Client: I want to understand the surface my nanobody covers on its target, the biotin-binding subunit of a carboxyl transferase from Fervidicoccus fontis.

Target: MVVVTSKVPGKIVDILVKDGDEVKKNQVLLKIESMKMIIETRSPKDGKVEKIFVSKGDFVQKDKPLLEIS

Starting nanobody: QVQLQESGGGLVQAGESLRLSCAASGGTSSIGAMGWFRQAPGKEREFVASIEWDDGTVYAMDFVKGRFTISRDNSKNTLYLQMNSLKPEDTAVYYCAAARRDSLLLGAEDADYWGQGTQVTVSS

In silico complex, binder last:
């Protein structure tokens, strides 16, 4: 069980997975826009998306929980 | 001491692709992120994209969205930049850079190590 957190403050601009999806290590899970950058948040392991804590359009701070992989 | 060696630059026509490589050697256990910068003639060196070495988080400038892909080879300490749909404005010297473990690599001031650069020239 791993909780994926935000590395930077920013806005969720895309969520590429849903609860229950199986994911591979390095698969892009969601994208955050910060300043003029797009941050691709990737899965740290093979697993399953247990819960997504954020929605497209949300602003997140550094270290905010984004989703949970089992 | 960390050393970075870029390769893969060259002359191409607009719309074509290039793949840049950057091999890291020496002291590489201290590297926390690697990335690409570019510098066009008469302009300041600008951030293109970087990847955190441990968890694979990618930071990319929005001007390259959909055209450039940063990646790494887990077994070789090698960073790549796949550059598709190249435009004349992409003409620049491309630099590989690395930052130590405690730092993100998002701007030139964050880099602890630099490569020598590889020229990319895109003609129309």
């Amino acid at each position: 069980m791993v909780v994926v957190t935000s590395k930077v403050p920013g806005k969720i601009v895309d969520i590429l997975v849903k609860d229950g999806d199986e994911v591979k290590k390095n698969q892009v899970l969601l994208k955050i826009e910060s300043m003029k950058m797009i941050i691709e948040t990737r899965s740290p392991k093979d697993g399953k998306v247990e819960k997504i804590f954020v929605s497209k359009g949300d602003f997140v701070q550094k270290d905010k929980p984004l989703l949970e992989i089992s | 001491q960390v050393q970075l060696q870029e390769s893969g630059g060259g002359l191409v026509q607009a719309g074509e692709s290039l793949r840049l490589s950057c091999a890291a050697s020496g002291g590489t256990s201290s590297i926390g992120a690697m990335g690409w910068f570019r510098q066009a003639p008469g302009k300041e060196r600008e951030f293109v994209a970087s990847i955190e070495w441990d968890d694979g988080t990618v930071y990319a400038m929005d001007f390259v969205k959909g055209r450039f892909t940063i990646s790494r080879d887990n077994s070789k300490n090698t960073l790549y930049l796949q550059m598709n749909s190249l435009k004349p404005e992409d003409t620049a010297v491309y630099y590989c850079a690395a930052a130590r473990r405690d730092s993100l690599l998002l701007g030139a001031e964050d880099a602890d190590y630099w490569g020598q650069g590889t020229q990319v020239t895109v003609s129309s």

Consultant: It covers an exposed strand around Met37 to Glu40, with Lys7 and Lys36 in nearby loops. Every structure and outcome here is computed, not measured. Numbering is sequential along each chain, not by an antibody scheme.

Client: Substitutions are always in the binder, their contact partners in the target, and each trial is compared with the reference, the best design so far. Take Glu52→Asn/Val58→Pro in CDR2. Glu52 forms a salt bridge with Lys7, and Val58 pairs its backbone with Glu40. True or false: predicted binding changes very little.

Consultant: False; it deteriorates sharply, and no reliable pose emerges. Asparagine lacks the charge and proline lacks a backbone NH, so either could be responsible.

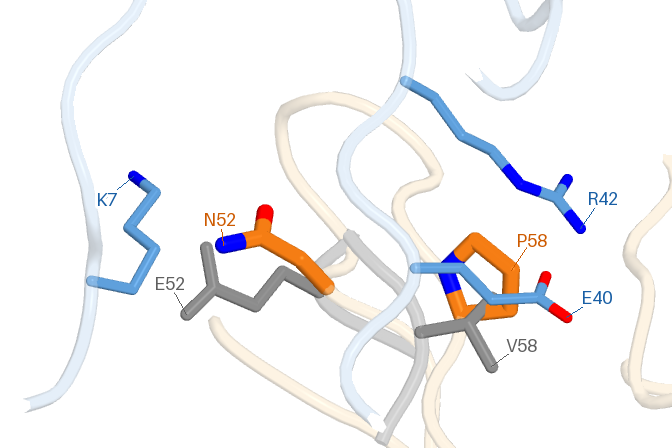
Glu52→Asn/Val58→Pro near target Lys7 and Glu40, with old side chains gray, new ones orange and target residues blue. Here and below, any dashes link polar atoms that lie close in one sampled model; the discussion ignores those that don't recur across predictions.

Client: Is Val58→Leu/Tyr59→Lys expected to be affinity-enhancing or affinity-reducing? Val58 lies against Glu40, and Tyr59, also in CDR2, against Ile39.

Consultant: Expected to be strongly reducing, with no clear placement. Lysine may put a charge onto nonpolar surface, though leucine could contribute.

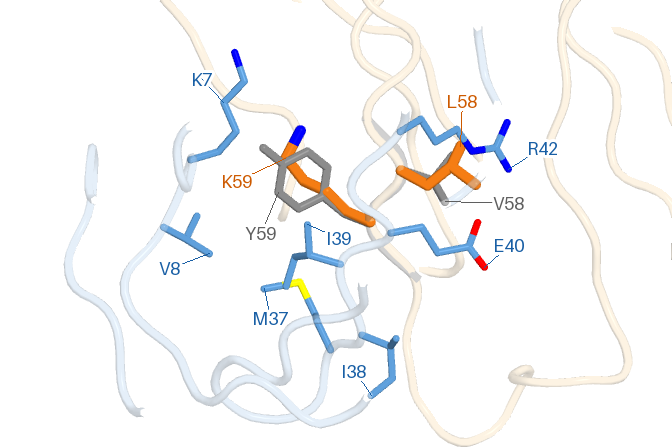
Val58→Leu/Tyr59→Lys near target Ile39 and Glu40.

Client: Would you expect Tyr59→Lys/Leu106→Thr to help engagement? Tyr59 covers Ile39, and Leu106 in CDR3 touches Met37.

Consultant: No, it should hinder engagement greatly. The pose is uncertain, plausibly because both substitutions remove hydrophobic contact.

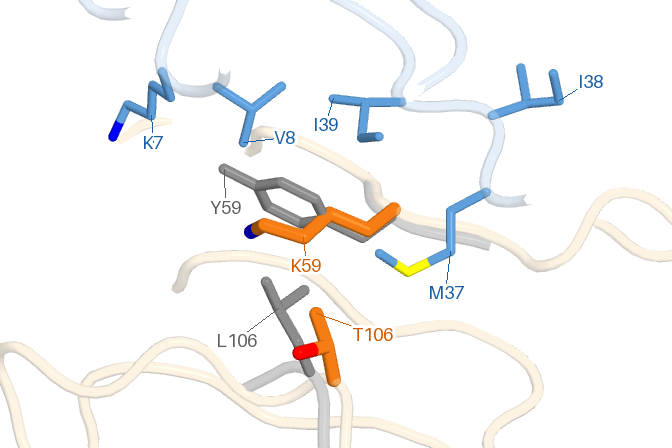
Tyr59→Lys/Leu106→Thr near target Met37 and Ile39.

Client: What happens to predicted binding with Leu104→Thr? This CDR3 leucine has no persistent contact.

Consultant: Nothing really; it's roughly unchanged. Threonine makes no lasting contact either, so little seems at stake. The reference stays.

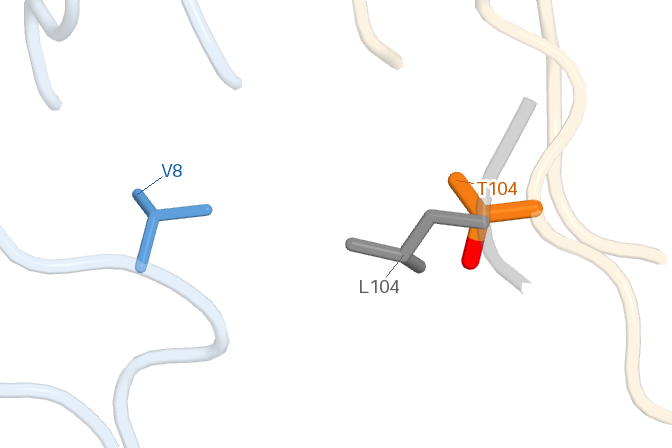
Leu104→Thr near target Val8.

Client: State whether Thr57→Arg/Val58→Asn looks favourable or unfavourable. In CDR2, Thr57 rests against Lys7 and Val58 against Glu40.

Consultant: Very unfavourable in the prediction, with no settled pose. Arginine may crowd and repel Lys7, while asparagine suits a strand less well than valine.

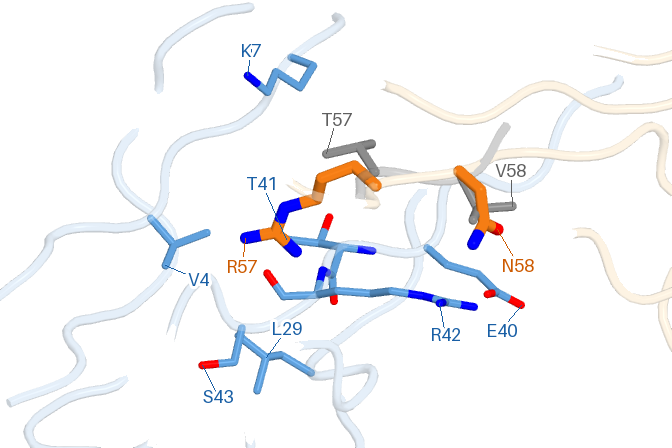
Thr57→Arg/Val58→Asn near target Lys7, Glu40 and Arg42.

Client: If the binder carried Glu52→His/Asp55→Asn, would predicted binding get stronger? Both original CDR2 residues form salt bridges with Lys7.

Consultant: No, it would weaken greatly. The binder has no dependable position, probably because Lys7 loses both acidic partners.

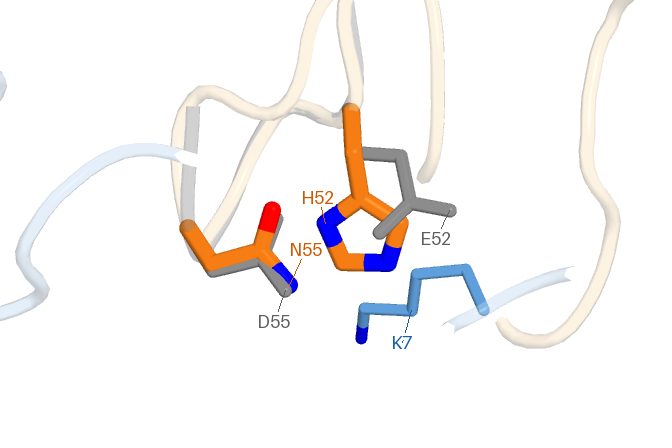
Glu52→His/Asp55→Asn near target Lys7.

Client: Tyr59→Gly/Leu106→Phe replaces the residues touching Ile39 and Met37, respectively. True or false: modelled binding barely changes.

Consultant: False; it deteriorates badly, leaving the pose unresolved. Glycine would expose the surface beneath the ring, and phenylalanine may fit poorly.

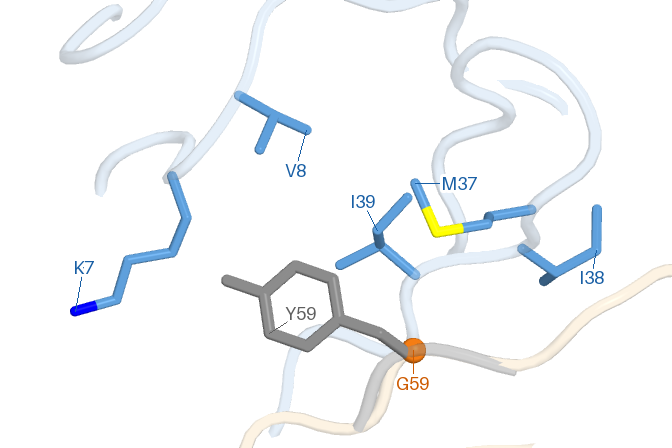
Tyr59→Gly near target Met37 and Ile39.

Client: Is Gly56→Asp/Tyr59→Asn expected to enhance or reduce affinity? Gly56 in CDR2 only grazes Arg42, while Tyr59 covers Ile39.

Consultant: Expected to reduce it, with no trustworthy pose. Aspartate might attract Arg42, but losing the ring could outweigh that.

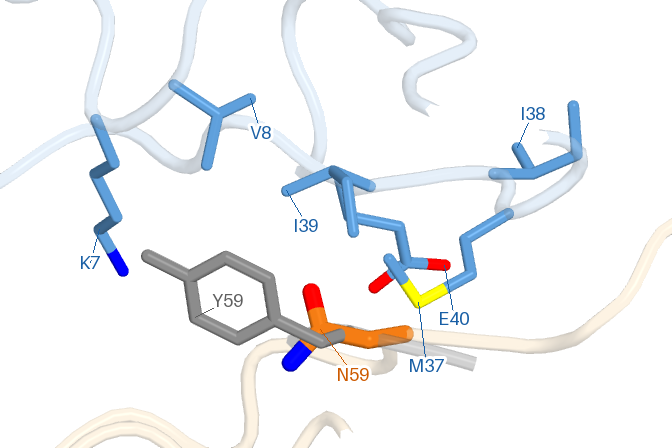
Tyr59→Asn near target Val8, Met37 and Ile39.

Client: Would you expect Leu106→Phe/Gly107→Leu to help? Leu106 meets Met37; its CDR3 neighbour Gly107 makes no regular contact.

Consultant: No, it should hinder engagement severely. The placement is unclear; extra bulk or the loss of a flexible glycine may distort the loop.

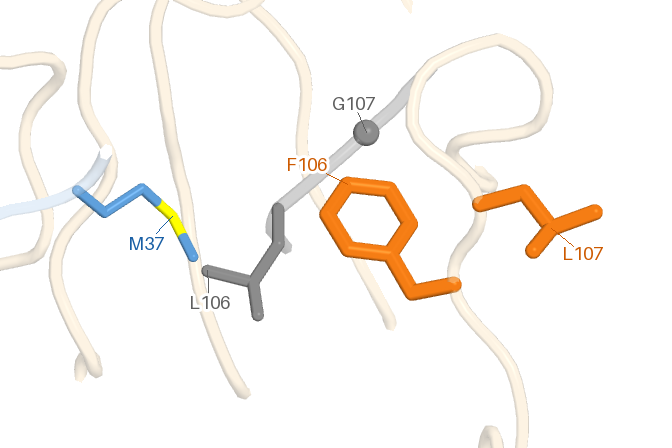
Leu106→Phe/Gly107→Leu near target Met37.

Client: What happens to predicted binding with just Tyr59→Gln, at the Ile39 contact?

Consultant: It gets much weaker, and no convincing pose remains. This isolates position 59: a flexible, polar side chain apparently cannot replace a broad ring on hydrophobic surface.

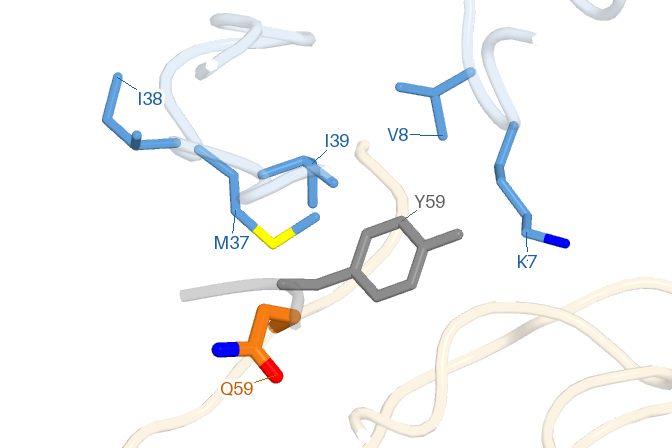
Tyr59→Gln near target Val8, Met37 and Ile39.

Client: Is Gly56→Val favourable or unfavourable? The glycine just brushes Arg42.

Consultant: Predicted to be highly favourable, and it becomes the reference. Val56 touches Pro44 and forms a backbone-to-backbone hydrogen bond with Arg42. Binder Val58 shifts its packing from Glu40 to Arg42, and framework Ile70 gains a backbone hydrogen bond to Arg42. Binder Asp55 loses its Lys7 bridge, but framework Asp62 moves away from the like-charged target Glu33. Valine probably extends the strand pairing while adding nonpolar contact.

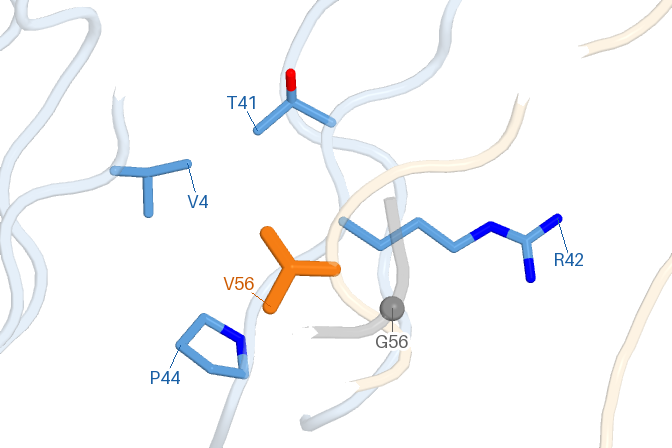
Gly56→Val near target Arg42 and Pro44.

Client: If the binder carried Val56→Gln, replacing the residue that meets Arg42 and Pro44, would predicted binding get stronger?

Consultant: No, it would weaken instead. Gln56 has a backbone hydrogen bond to Arg42 but touches Asn26 rather than Pro44, and the surrounding contacts revert to the starting arrangement. Compact, nonpolar branching seems to matter here, beyond simply having a side chain. Val56 stays.

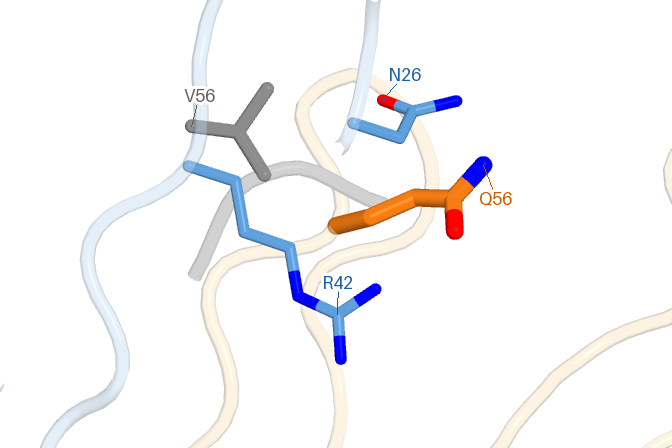
Val56→Gln near target Asn26 and Arg42.

Client: Glu52→His/Leu106→Trp alters the Lys7 salt bridge and the Met37 contact. True or false: predicted binding changes very little.

Consultant: False; it deteriorates steeply, with no well-defined pose. Histidine is mostly uncharged and tryptophan may be too large; their effects cannot be separated.

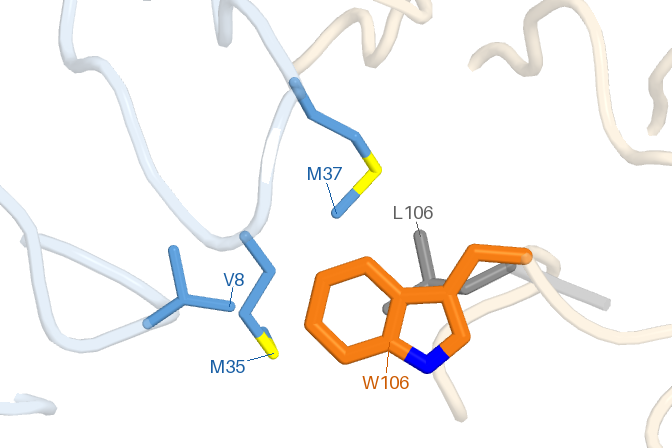
Leu106→Trp near target Met35 and Met37.

Client: Is Glu52→Asp/Glu109→Lys expected to enhance or reduce affinity? Glu52 bridges to Lys7; Glu109 in CDR3 has no stable contact.

Consultant: Expected to enhance it, and both substitutions enter the reference. Asp52 keeps the bridge and nestles against Lys7, which also gains a bridge from binder Asp54 and contact with Thr57. The shorter acid may draw the loop around the lysine. Lys109 makes no consistent contact, but an indirect contribution remains possible.

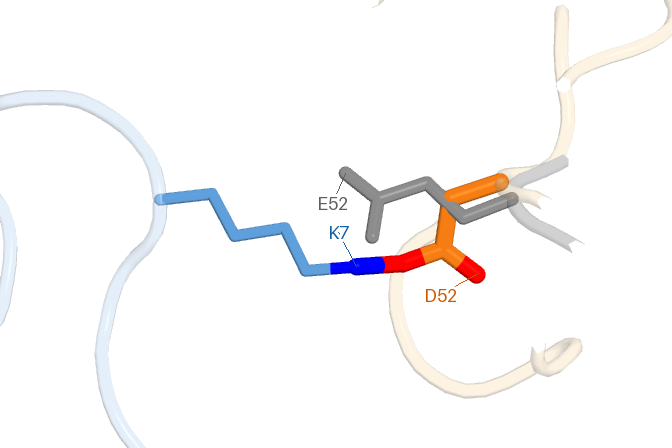
Glu52→Asp near target Lys7.

Client: Would you expect Thr57→Pro/Tyr59→Gly to help? Thr57 touches Lys7, and Tyr59 now spans Val8, Met37 and Ile39.

Consultant: No, it should hinder engagement greatly, and the pose becomes doubtful. Proline could disturb the paired strand, while glycine leaves the hydrophobic patch uncovered.

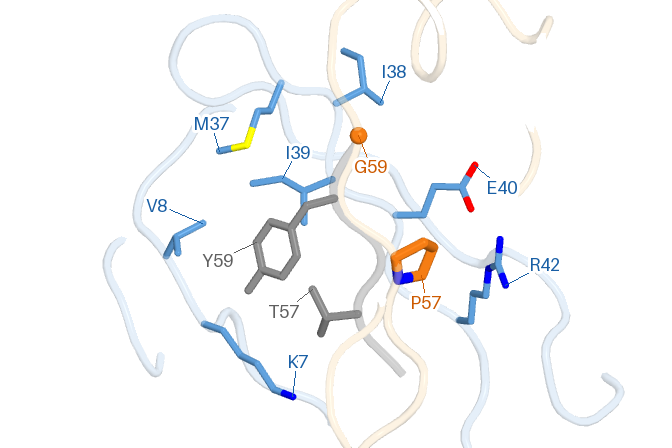
Thr57→Pro/Tyr59→Gly near target Lys7, Val8 and Ile39.

Client: What happens to predicted binding with Asp52→Glu/Leu104→Glu? Asp52 bridges to Lys7, and Leu104 now skims Lys7 and Val8.

Consultant: It gets much weaker. Glu52 still bridges to Lys7, but Asp54 no longer does, and framework Met61 loses contact with Lys36. Glu104 only grazes Lys7. The longer acid at 52 may undo the snug arrangement, though a new charge near Val8 could also be costly.

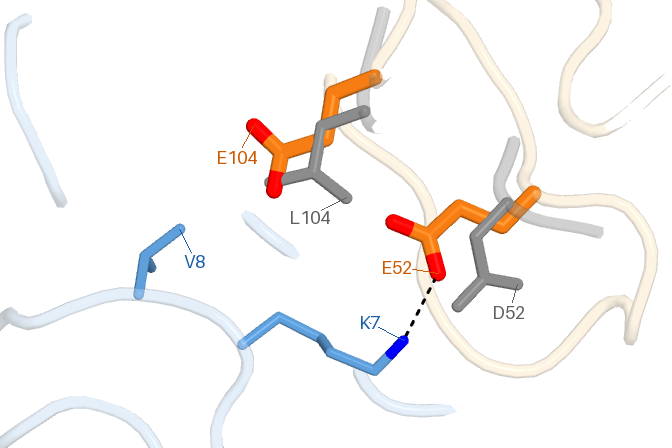
Asp52→Glu/Leu104→Glu near target Lys7 and Val8.

Client: State whether Val58→Thr/Tyr59→Phe looks favourable or unfavourable. Val58 pairs with the Glu40 backbone and touches Arg42; Tyr59 covers Val8, Met37 and Ile39.

Consultant: Strongly favourable in the prediction, so both join the reference. The contacts are the same and don't explain the gain. Threonine keeps the branched shape while perhaps suiting its charged neighbours, and phenylalanine drops a hydroxyl near nonpolar surface. Neither can be credited alone.

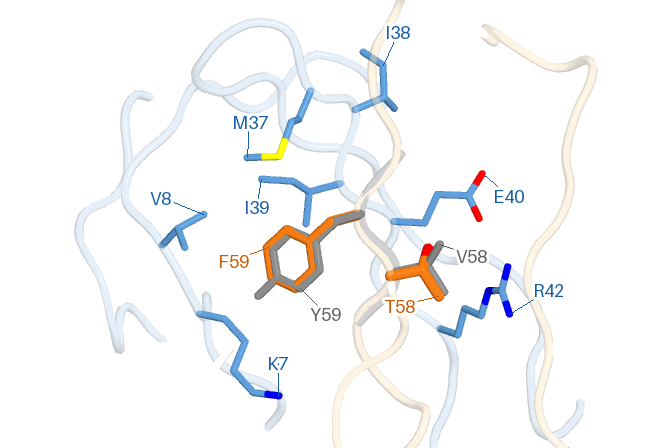
Val58→Thr/Tyr59→Phe near target Val8, Met37, Ile39 and Arg42.

Client: If the binder carried Ile51→Val/Thr57→Asp, would predicted binding get stronger? Ile51 in CDR2 scarcely reaches Arg42, and Thr57 lies against Lys7.

Consultant: No, it would weaken considerably, with no secure placement. Aspartate could attract Lys7, but it favours strands less than threonine and joins an already acidic loop. Shortening Ile51 might also loosen the loop's support.

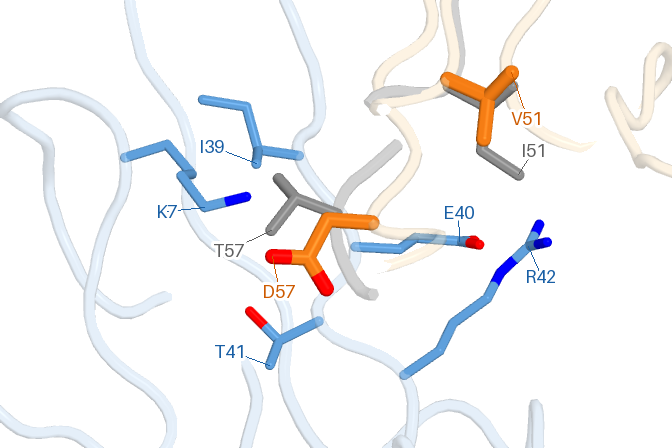
Ile51→Val/Thr57→Asp near target Lys7 and Arg42.

Client: And Thr57→Lys alone, at that Lys7 contact? True or false: modelled binding changes very little.

Consultant: False; it deteriorates sharply, and the pose is indeterminate. Repulsion from Lys7 is plausible, but designs with aspartate or proline here also fare poorly, so threonine's compact, strand-friendly shape may matter too.

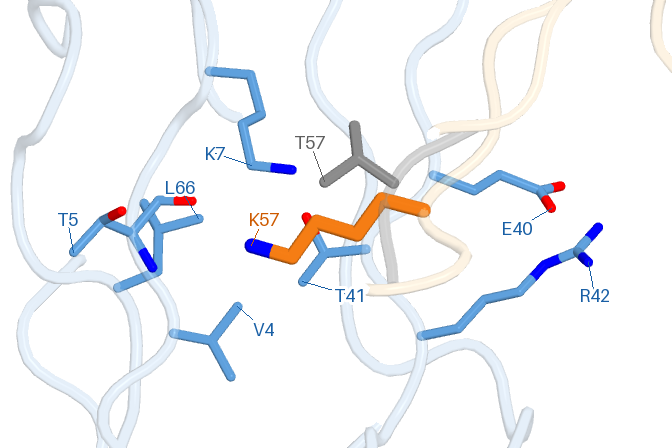
Thr57→Lys near target Lys7, Glu40 and Arg42.

Client: Which design comes out best overall?

Consultant: The one carrying Glu52→Asp/Gly56→Val/Val58→Thr/Tyr59→Phe/Glu109→Lys. It is predicted to bind far better than the start, with a confidently modelled interface.

Final nanobody: QVQLQESGGGLVQAGESLRLSCAASGGTSSIGAMGWFRQAPGKEREFVASIDWDDVTTFAMDFVKGRFTISRDNSKNTLYLQMNSLKPEDTAVYYCAAARRDSLLLGAKDADYWGQGTQVTVSS

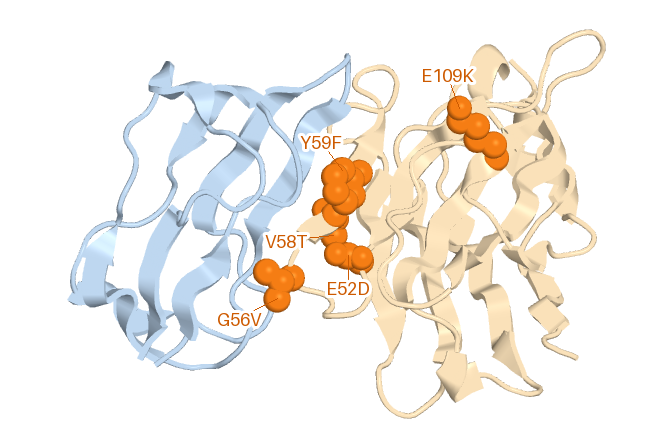
The final complex, with the target pale blue, the binder pale orange and side chains that differ from the start as orange spheres.

Client: So what does this target want from a binder?

Consultant: The predictions favour a strand laid alongside the target's own, with binder residues 56, 58, 60 and 62 pairing backbone to backbone with Arg42, Glu40, Ile38 and Lys36. Compact, branched side chains suit that strand: valine at 56 against Pro44, and threonine at 57 and 58.

They also favour an aromatic ring at 59, phenylalanine in the best design, over target Val8, Met37 and Ile39, with binder Met61 and Leu106 helping to cover Met37. Target Lys7 is best served by short acids at 52 and 54.

They disfavour replacing the ring at 59 with a polar side chain, lysine at 57 and glutamine at 56. Proline in the strand, loss of the acid at 52 and bulky aromatics at 106 also look risky, although those appear only alongside other substitutions.